A binder at this site on a bacterial nuclear transport factor 2 family protein has to hold a surface made largely of strands and glycine-containing loops. Such a surface mixes hydrophobic side chains with exposed backbone, so the problem is to cover the former while giving the latter hydrogen-bond partners.

The target: MEADDLAAVTALVHSYAELLDGGDLDGVTQLFARAVWRSGGHELRTQEQVRRSYAGVVLYDGVPRTKHVITNVTVEVATDRATAAARSYFTVLQALPDLPLQPIIAGRYHDRFARDAGGWYFSEREIIVDLTGDLSRHYPAGAG

The starting binder, a 112-residue nanobody: EVQLVESGGGLVQAGGSLRLSCVASGIDLYQHLIAWYRQPPGNERDWVATILVGSITYADSVKGRFTVSRDNAKNTLYLQMNSLEPEDTATYYCWDRFADIWGQGTLVTVSS

The two are predicted to dock like this:
Amino acid sequence: MEADDLAAVTALVHSYAELLDGGDLDGVTQLFARAVWRSGGHELRTQEQVRRSYAGVVLYDGVPRTKHVITNVTVEVATDRATAAARSYFTVLQALPDLPLQPIIAGRYHDRFARDAGGWYFSEREIIVDLTGDLSRHYPAGAG
Amino acid sequence: EVQLVESGGGLVQAGGSLRLSCVASGIDLYQHLIAWYRQPPGNERDWVATILVGSITYADSVKGRFTVSRDNAKNTLYLQMNSLEPEDTATYYCWDRFADIWGQGTLVTVSS
């Protein structure tokens, strides 16, 4: 039972990478439908705010041509099994026909989760950006 | 609450220089993708430059003339504008992509 909770929460952490790298931006938005997103002291509280945050992701034939590599995952489930927390590192790799495979951004996720009759879900994600490379082919500010 | 406040605009002769400031409150500027935009009179906003952490990019029209820098202790972003031309005349804005918040803008007028 506790091992099932750990596996479920860990699966949520990894599912973000699969959805985003698969170009399923609506799926990403739905994954965080009940969550607060935080970065640098600011919060996004609605699905529409989260969706706008991802609207700038560049897609190449429907996919961003990235790999989000999630590592250093730790999970703690509260004793009453109602909440959980996770911390992880992310590294985003990108390659294009004219761009060699390279890291474009790295940092940390600090995640919180809640559980109801339907299972575990994200209640909060804090994104901490530590290192940057060339994001211009993935998340340009000038796209518009 | 998140606020971005631009300052440093004014009237300058062609070939001159100005430095604009964007002071942020309610956010850690370092953690957010922040962009400078400009809106020439009667026209749409044009992208100028972007900064996130250590990465800075520029529009081709300003490369070599404009420089972005940041003072993390003051939570302030700067735009140093050199070799100004009349076509640089615009209201300059900073924008926080994550928060989707714009400043009020600061007017730069470059006279010939």
């Amino acid at each position: 039972m506790e091992a099932d909770d750990l596996a479920a929460v860990t699966a949520l952490v990894h599912s973000y990478a699969e959805l985003l790298d698969g170009g399923d931006l609506d799926g990403v938005t739905q994954l965080f439908a009940r969550a607060v997103w935080r970065s640098g002291g600011h919060e996004l509280r609605t699905q529409e705010q989260v969706r706008r945050s991802y609207a700038g992701v560049v897609l190449y034939d429907g996919v961003p041509r990235t790999k989000h590599v999630i590592t250093n995952v730790t999970v703690e489930v509260a004793t009453d099994r109602a909440t959980a927390a996770a911390r992880s590192y992310f590294t985003v790799l990108q390659a294009l026909p004219d761009l060699p495979l390279q890291p474009i951004i790295a940092g940390r996720y600090h995640d919180r989760f809640a559980r109801d009759a339907g299972g575990w879900y994200f209640s909060e994600r804090e994104i901490i950006v530590d290192l940057t490379g060339d994001l211009s082919r993935h998340y340009p500010a000038g796209a518009g | 609450e998140v606020q971005l406040v631009e300052s440093g605009g004014g009237l300058v002769q062609a070939g001159g220089s100005l430095r604009l400031s964007c002071v942020a409150s309610g956010i850690d500027l370092y953690q957010h993708l922040i962009a400078w935009y400009r809106q020439p009179p009667g026209n749409e906003r044009d992208w100028v430059a972007t900064i996130l952490v250590g990465s800075i990019t520029y529009a081709d029209s300003v490369k070599g003339r404009f420089t972005v820098s940041r003072d993390n202790a003051k939570n302030t972003l700067y735009l140093q504008m050199n070799s100004l031309e009349p076509e640089d005349t615009a209201t300059y804005y900073c924008w926080d992509r994550f928060a989707d918040i714009w400043g009020q803008g600061t007017l730069v007028t470059v006279s010939s």

Numbering is sequential along each chain and follows no antibody scheme. All structures and effects described here come from computation, and none has been measured. Each mutant is compared with the reference, meaning the best design so far.

## G54S

The G54S change is predicted to be neutral for binding. Gly54, in the binder's CDR2, hydrogen-bonds through its backbone to the target's Thr132. Serine keeps that bond and adds one from its hydroxyl, perhaps merely replacing a bond to water. The starting design remains the reference.

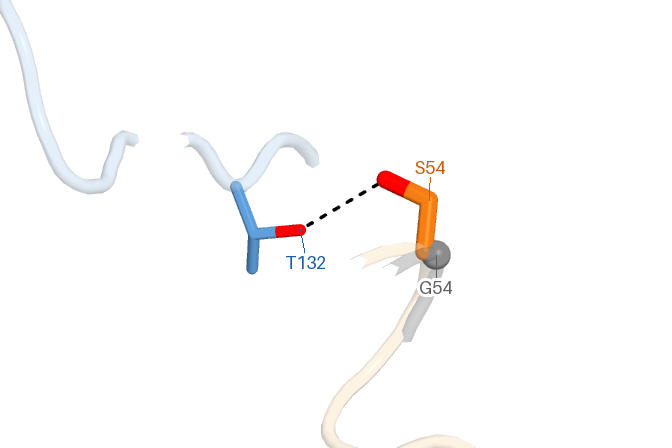
G54S beside target Thr132, with the old side chain gray, the new one orange and the target's residues blue. In every panel, a dashed line is a polar contact in that particular model; only those that persist from model to model count as bonds in the text.

## L52I and D100Q

When L52I and D100Q are introduced, the modelled complex is weaker. In CDR2, Ile52 keeps leucine's contacts with target Thr132 and Leu135 and gains a backbone bond to Thr132, but binder Gly54 loses its own. In CDR3, neutral Gln100 only grazes target Arg52, with which aspartate forms a salt bridge. The lost charge pair is a plausible cause, though the CDR2 rearrangement may contribute. Neither mutation is kept.

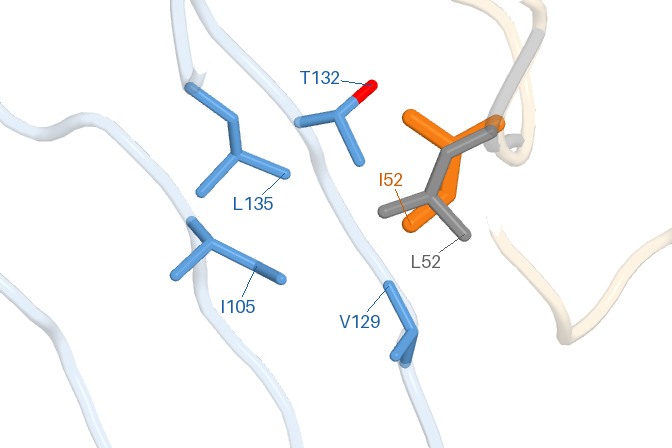
L52I with target Ile105, Val129, Thr132 and Leu135.

## H32N and A99D

The H32N, A99D mutant will presumably bind far more weakly than the reference, and is dropped. His32 in CDR1 lies against target Ser39 and bonds to its backbone, while Ala99 in CDR3 touches target His42. The mutant cannot be placed reliably, so its contacts are unknown. Asparagine may be too short, or aspartate too costly to strip of water.

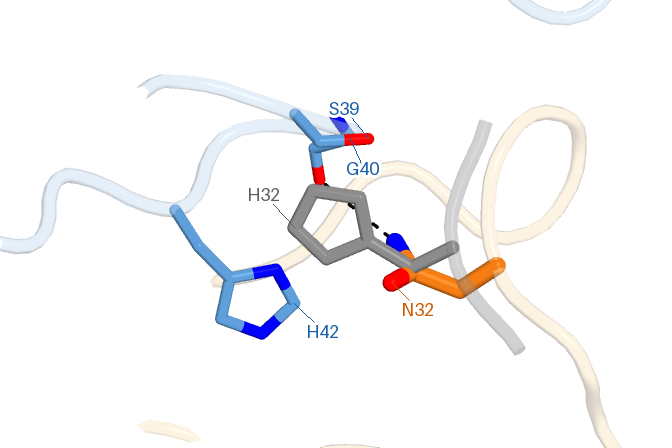
H32N with target Ser39, Gly40 and His42.

## G54S and S55Y

G54S with S55Y on the binder: predicted binding goes up against the reference. Ser54 again offers its hydroxyl to target Thr132. Ser55 bonds only to the backbone of target Gly133, whereas Tyr55 spreads over Thr132, Asp134 and Leu135, bonding to Thr132 through its backbone and reaching the backbone of Ser136.

Since G54S alone is neutral, the gain probably comes from tyrosine, whose ring covers the loop while its hydroxyl satisfies a polar group. It may still depend on the neighboring serine. Both mutations enter the new reference.

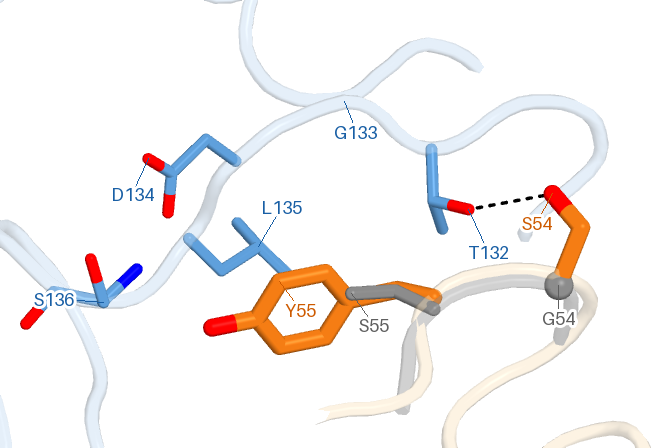
S55Y and G54S with the target stretch from Thr132 to Ser136.

## I27L

Probably, I27L leaves the binder holding the target just as tightly in the model. Ile27 in CDR1 rests on target His42, while leucine only brushes His42 and Gly40. That contact seems to contribute little, and Ile27 stays.

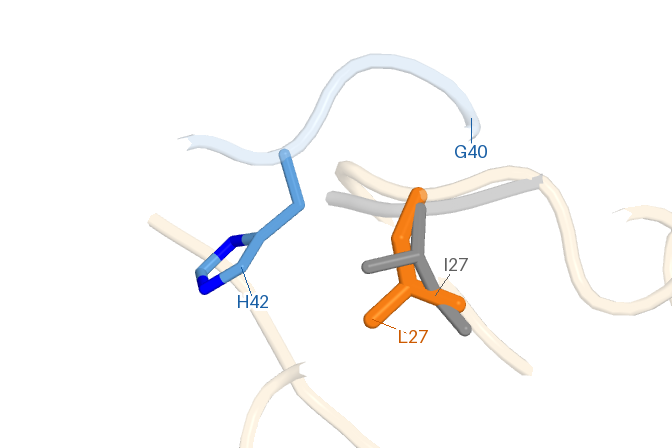
I27L with target Gly40 and His42.

## Q31M and T50S

It seems from the prediction that the Q31M, T50S mutant binds far less strongly than the reference, so it is set aside. Gln31 in CDR1 touches target Gly40 and Ile128 and bonds to the backbone of Val129; Thr50 in CDR2 touches target Ala141. No dependable binding geometry emerges. Methionine lacks glutamine's amide and serine lacks threonine's methyl, and either loss could matter.

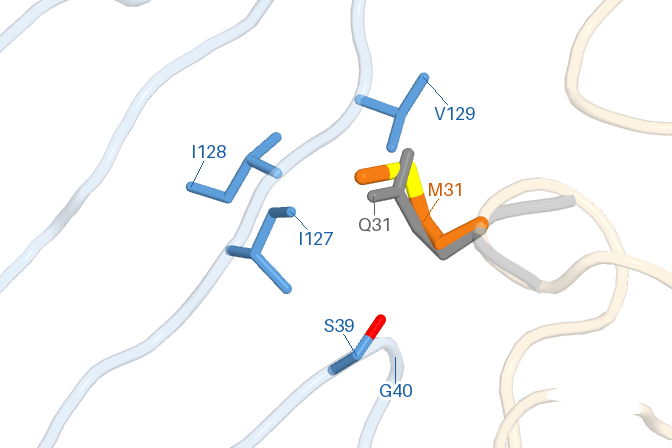
Q31M laid onto the earlier design's pose, with target Ser39, Gly40, Ile127, Ile128 and Val129.

## Q31Y and L52W

The Q31Y and L52W changes are predicted to hurt binding severely. They put large rings in place of Gln31, which bonds to the target's Val129 backbone, and Leu52, which rests on target Thr132. With the mutant's position uncertain, crowding and loss of the amide are only candidate explanations. The reference stands.

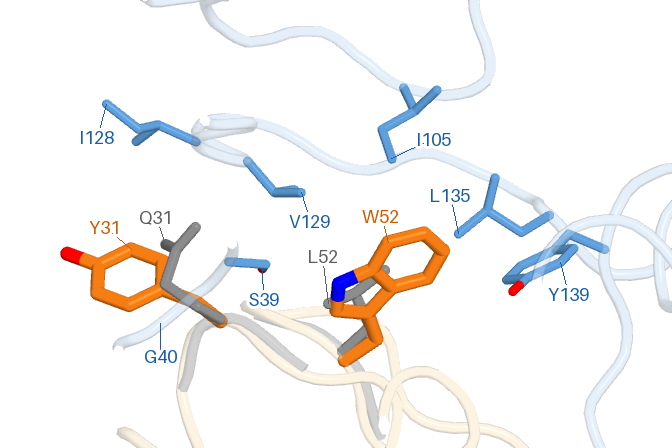
Q31Y and L52W laid onto the earlier design's pose, with target residues including Ile128, Val129 and Leu135.

## L33P and V53P

When L33P and V53P are introduced, the predicted complex is much weaker. Leu33 in CDR1 meets target Tyr139, and Val53 in CDR2 meets target Val129 and Thr132. Proline restricts the backbone and removes its NH donor, so either loop may be distorted, although the mutant yields no trustworthy arrangement to inspect. Both prolines are discarded.

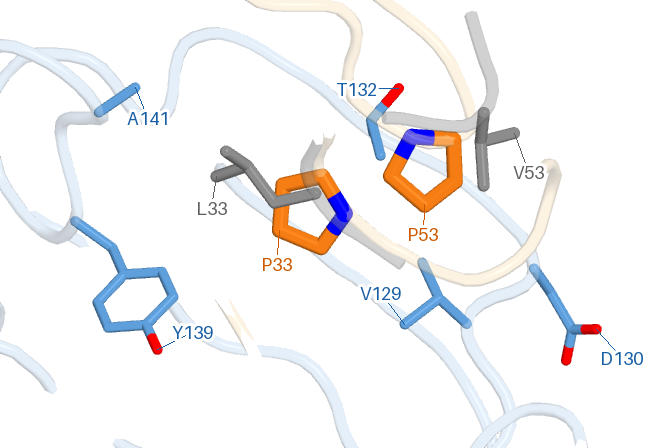
V53P and L33P laid onto the earlier design's pose, with target Val129, Asp130, Thr132, Tyr139 and Ala141.

## D28G and A35T

The D28G, A35T mutant is expected to bind far more weakly than the reference, and is not kept. In CDR1, Asp28 lies against target Gly40, their backbones hydrogen-bonded, while Ala35 just reaches target Ala141. The mutant's placement is unresolved. Glycine could make the same bond but may loosen the loop, and branched threonine may not fit where alanine does.

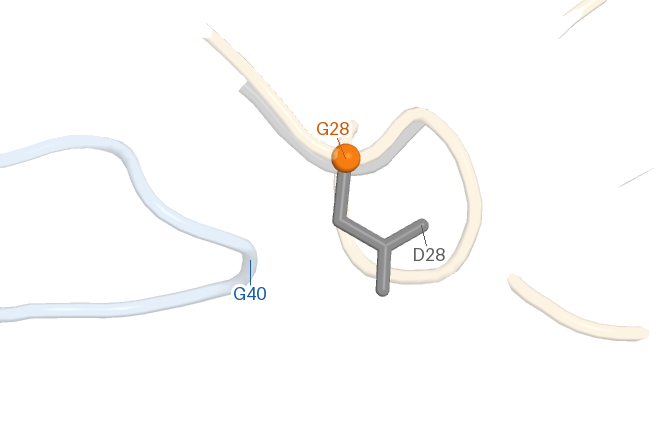
D28G with target Gly40.

## H32Q and F98W

H32Q with F98W on the binder: computed binding falls steeply against the reference. Gln32 keeps the bond to the target's Ser39 backbone but loses histidine's other contacts with that residue. Phe98 in CDR3 nestles among target Trp37, Arg38, Ser39, His42 and Leu44. Tryptophan leaves that patch for target Tyr139, holding His42 through a backbone bond instead. The larger ring apparently does not fit, though Gln32 may share responsibility. Neither is retained.

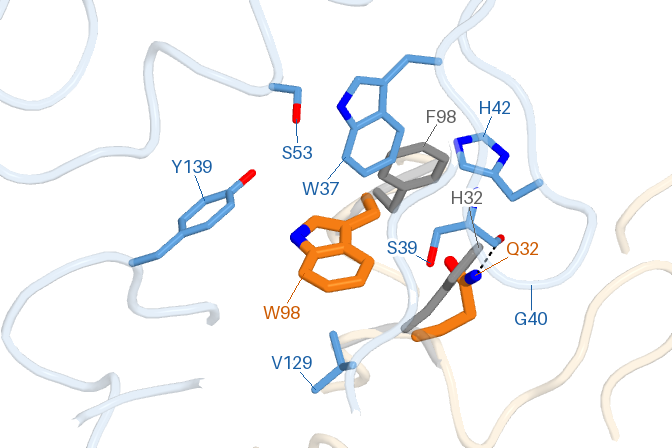
F98W and H32Q with target residues including Trp37, Ser39, His42 and Tyr139.

## F98L and A99N

Probably, going by the model, F98L and A99N leave the binder gripping the target far less tightly. Leucine lacks the flat ring that Phe98 sets between target Trp37, His42 and Leu44, and asparagine adds polar bulk where Ala99 touches His42. Either could explain the drop, as the mutant has no credible pose to separate them. The reference is unchanged.

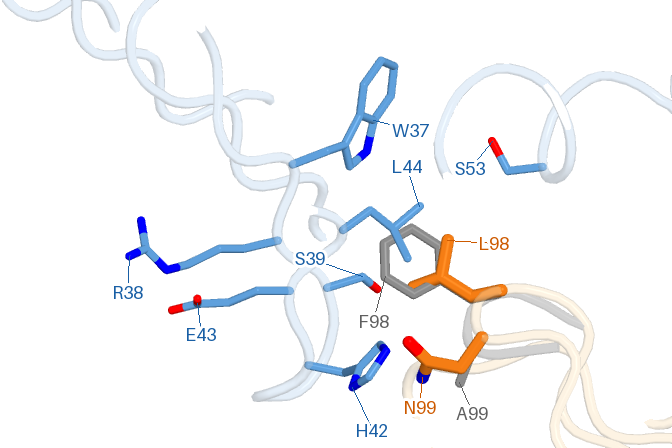
F98L and A99N laid onto the earlier design's pose, with target residues including Trp37, His42 and Leu44.

## Y30R and S54G

It seems that the Y30R, S54G mutant binds far less strongly than the reference in the prediction. Position 30 in CDR1 makes no lasting target contact as either residue. Gly54 gives up serine's bond to target Thr132, and binder Tyr55 shifts from Thr132 toward Gly133. These changes hardly explain so large a drop, given that serine alone adds little. Tyr30 may support the shape of CDR1, but its role is not isolated. Both mutations are rejected.

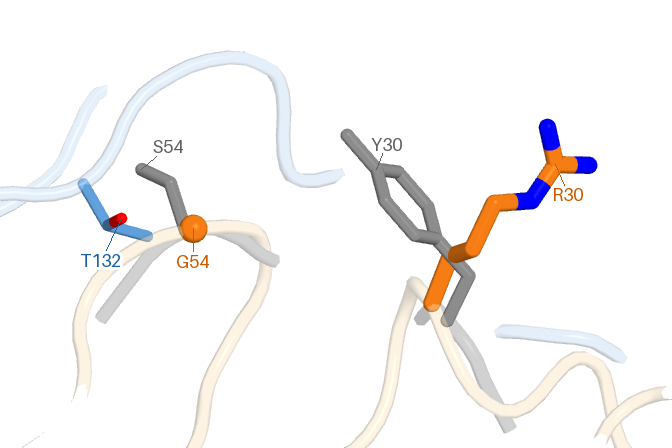
S54G and Y30R, with target Thr132.

## T57N

The T57N change is predicted to help binding. Thr57 in CDR2 has no consistent contact with the target, and asparagine only skims target Ser136. So faint a contact does not explain the gain. Asn57 joins the reference.

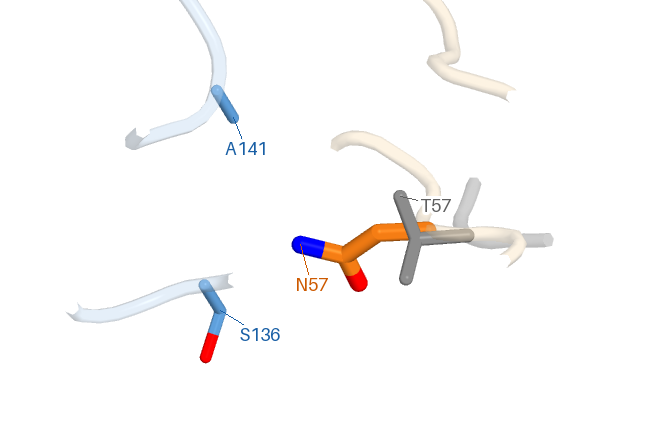
T57N with target Ser136 and Ala141.

## L33Y and V53H

When L33Y and V53H are introduced, the computed complex is tighter. Leu33 simply touches target Tyr139, whereas Tyr33 lies against Tyr139 and Ala141 and bonds to the backbone of both. His53 preserves valine's contacts with target Val129 and Thr132 and adds a bond to the Asp130 backbone. Binder Arg97 also gains a bond to the target's Pro140 backbone, while binder Ile27, Leu52 and Tyr55 each give up some contact.

Both mutations replace a purely hydrophobic side chain with a polar ring, which plausibly suits the exposed backbone. They pass together into the reference.

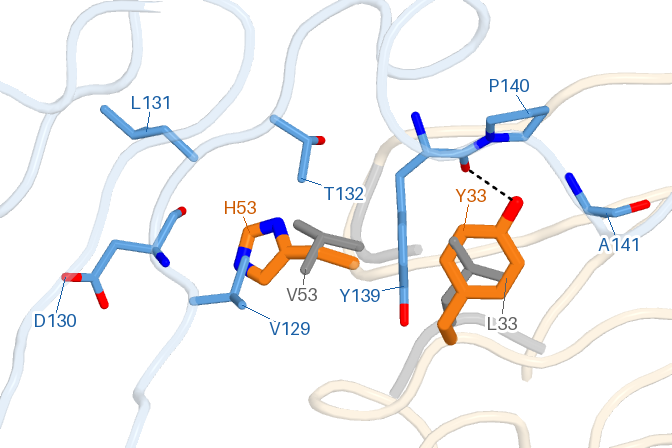
V53H and L33Y with target Val129 to Thr132 and Tyr139 to Ala141.

## H53V and S54G

The H53V, S54G mutant will presumably show binding on par with the reference. Val53 loses the bond to the target's Asp130 backbone but still touches Val129 and Thr132, and Gly54 keeps only its backbone bond to Thr132. Both side-chain bonds thus look dispensable here, which points to Tyr33 as the likelier source of the preceding gain. The reference keeps His53 and Ser54.

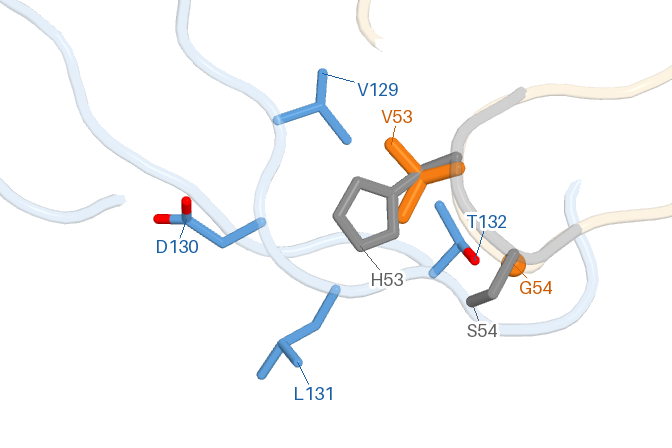
H53V and S54G with target Val129, Asp130, Leu131 and Thr132.

## The resulting design

The best design carries L33Y, V53H, G54S, S55Y and T57N. It is predicted to bind far better than the starting nanobody, and its interface is modelled with confidence.

Its sequence: EVQLVESGGGLVQAGGSLRLSCVASGIDLYQHYIAWYRQPPGNERDWVATILHSYINYADSVKGRFTVSRDNAKNTLYLQMNSLEPEDTATYYCWDRFADIWGQGTLVTVSS

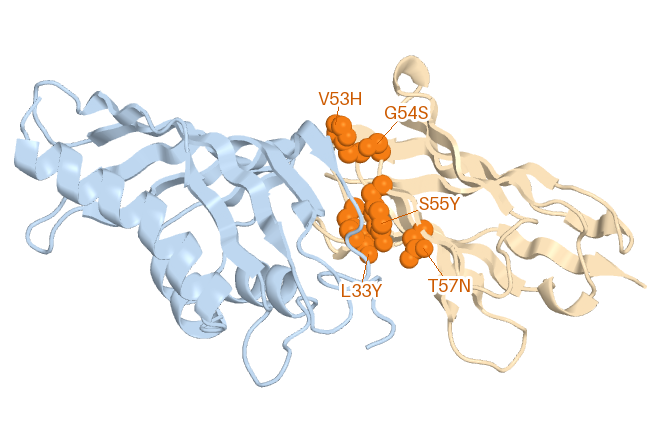
The whole final complex, with the target pale blue, the binder pale orange and the side chains that differ from the start as orange spheres.

## What the target asks of a binder

The predictions favor side chains that cover target surface while hydrogen-bonding to its backbone. The clearest examples are binder Tyr33 against target Tyr139 and Ala141, and binder Tyr55 along the target's Thr132 to Ser136. Asn57 is also favored, for reasons the contacts leave unclear.

They also favor preserving the binder's original anchors: the Phe98 ring in the patch around target Trp37, small Ala99 beside His42, and acidic Asp100 opposite Arg52. In CDR1, that means Asp28 against target Gly40, the Gln31 amide at the Val129 backbone, and His32 at Ser39. These positions are changed only in double mutants, so their individual importance remains an inference.

There is apparent latitude for isoleucine or leucine at binder position 27, valine or histidine at 53, and glycine or serine at 54. The predictions argue against resizing Phe98, removing the charge at 100, adding large rings at 31 and 52 together, or putting prolines at 33 and 53. They also counsel care with Tyr30, which may matter despite having no steady contact with the target.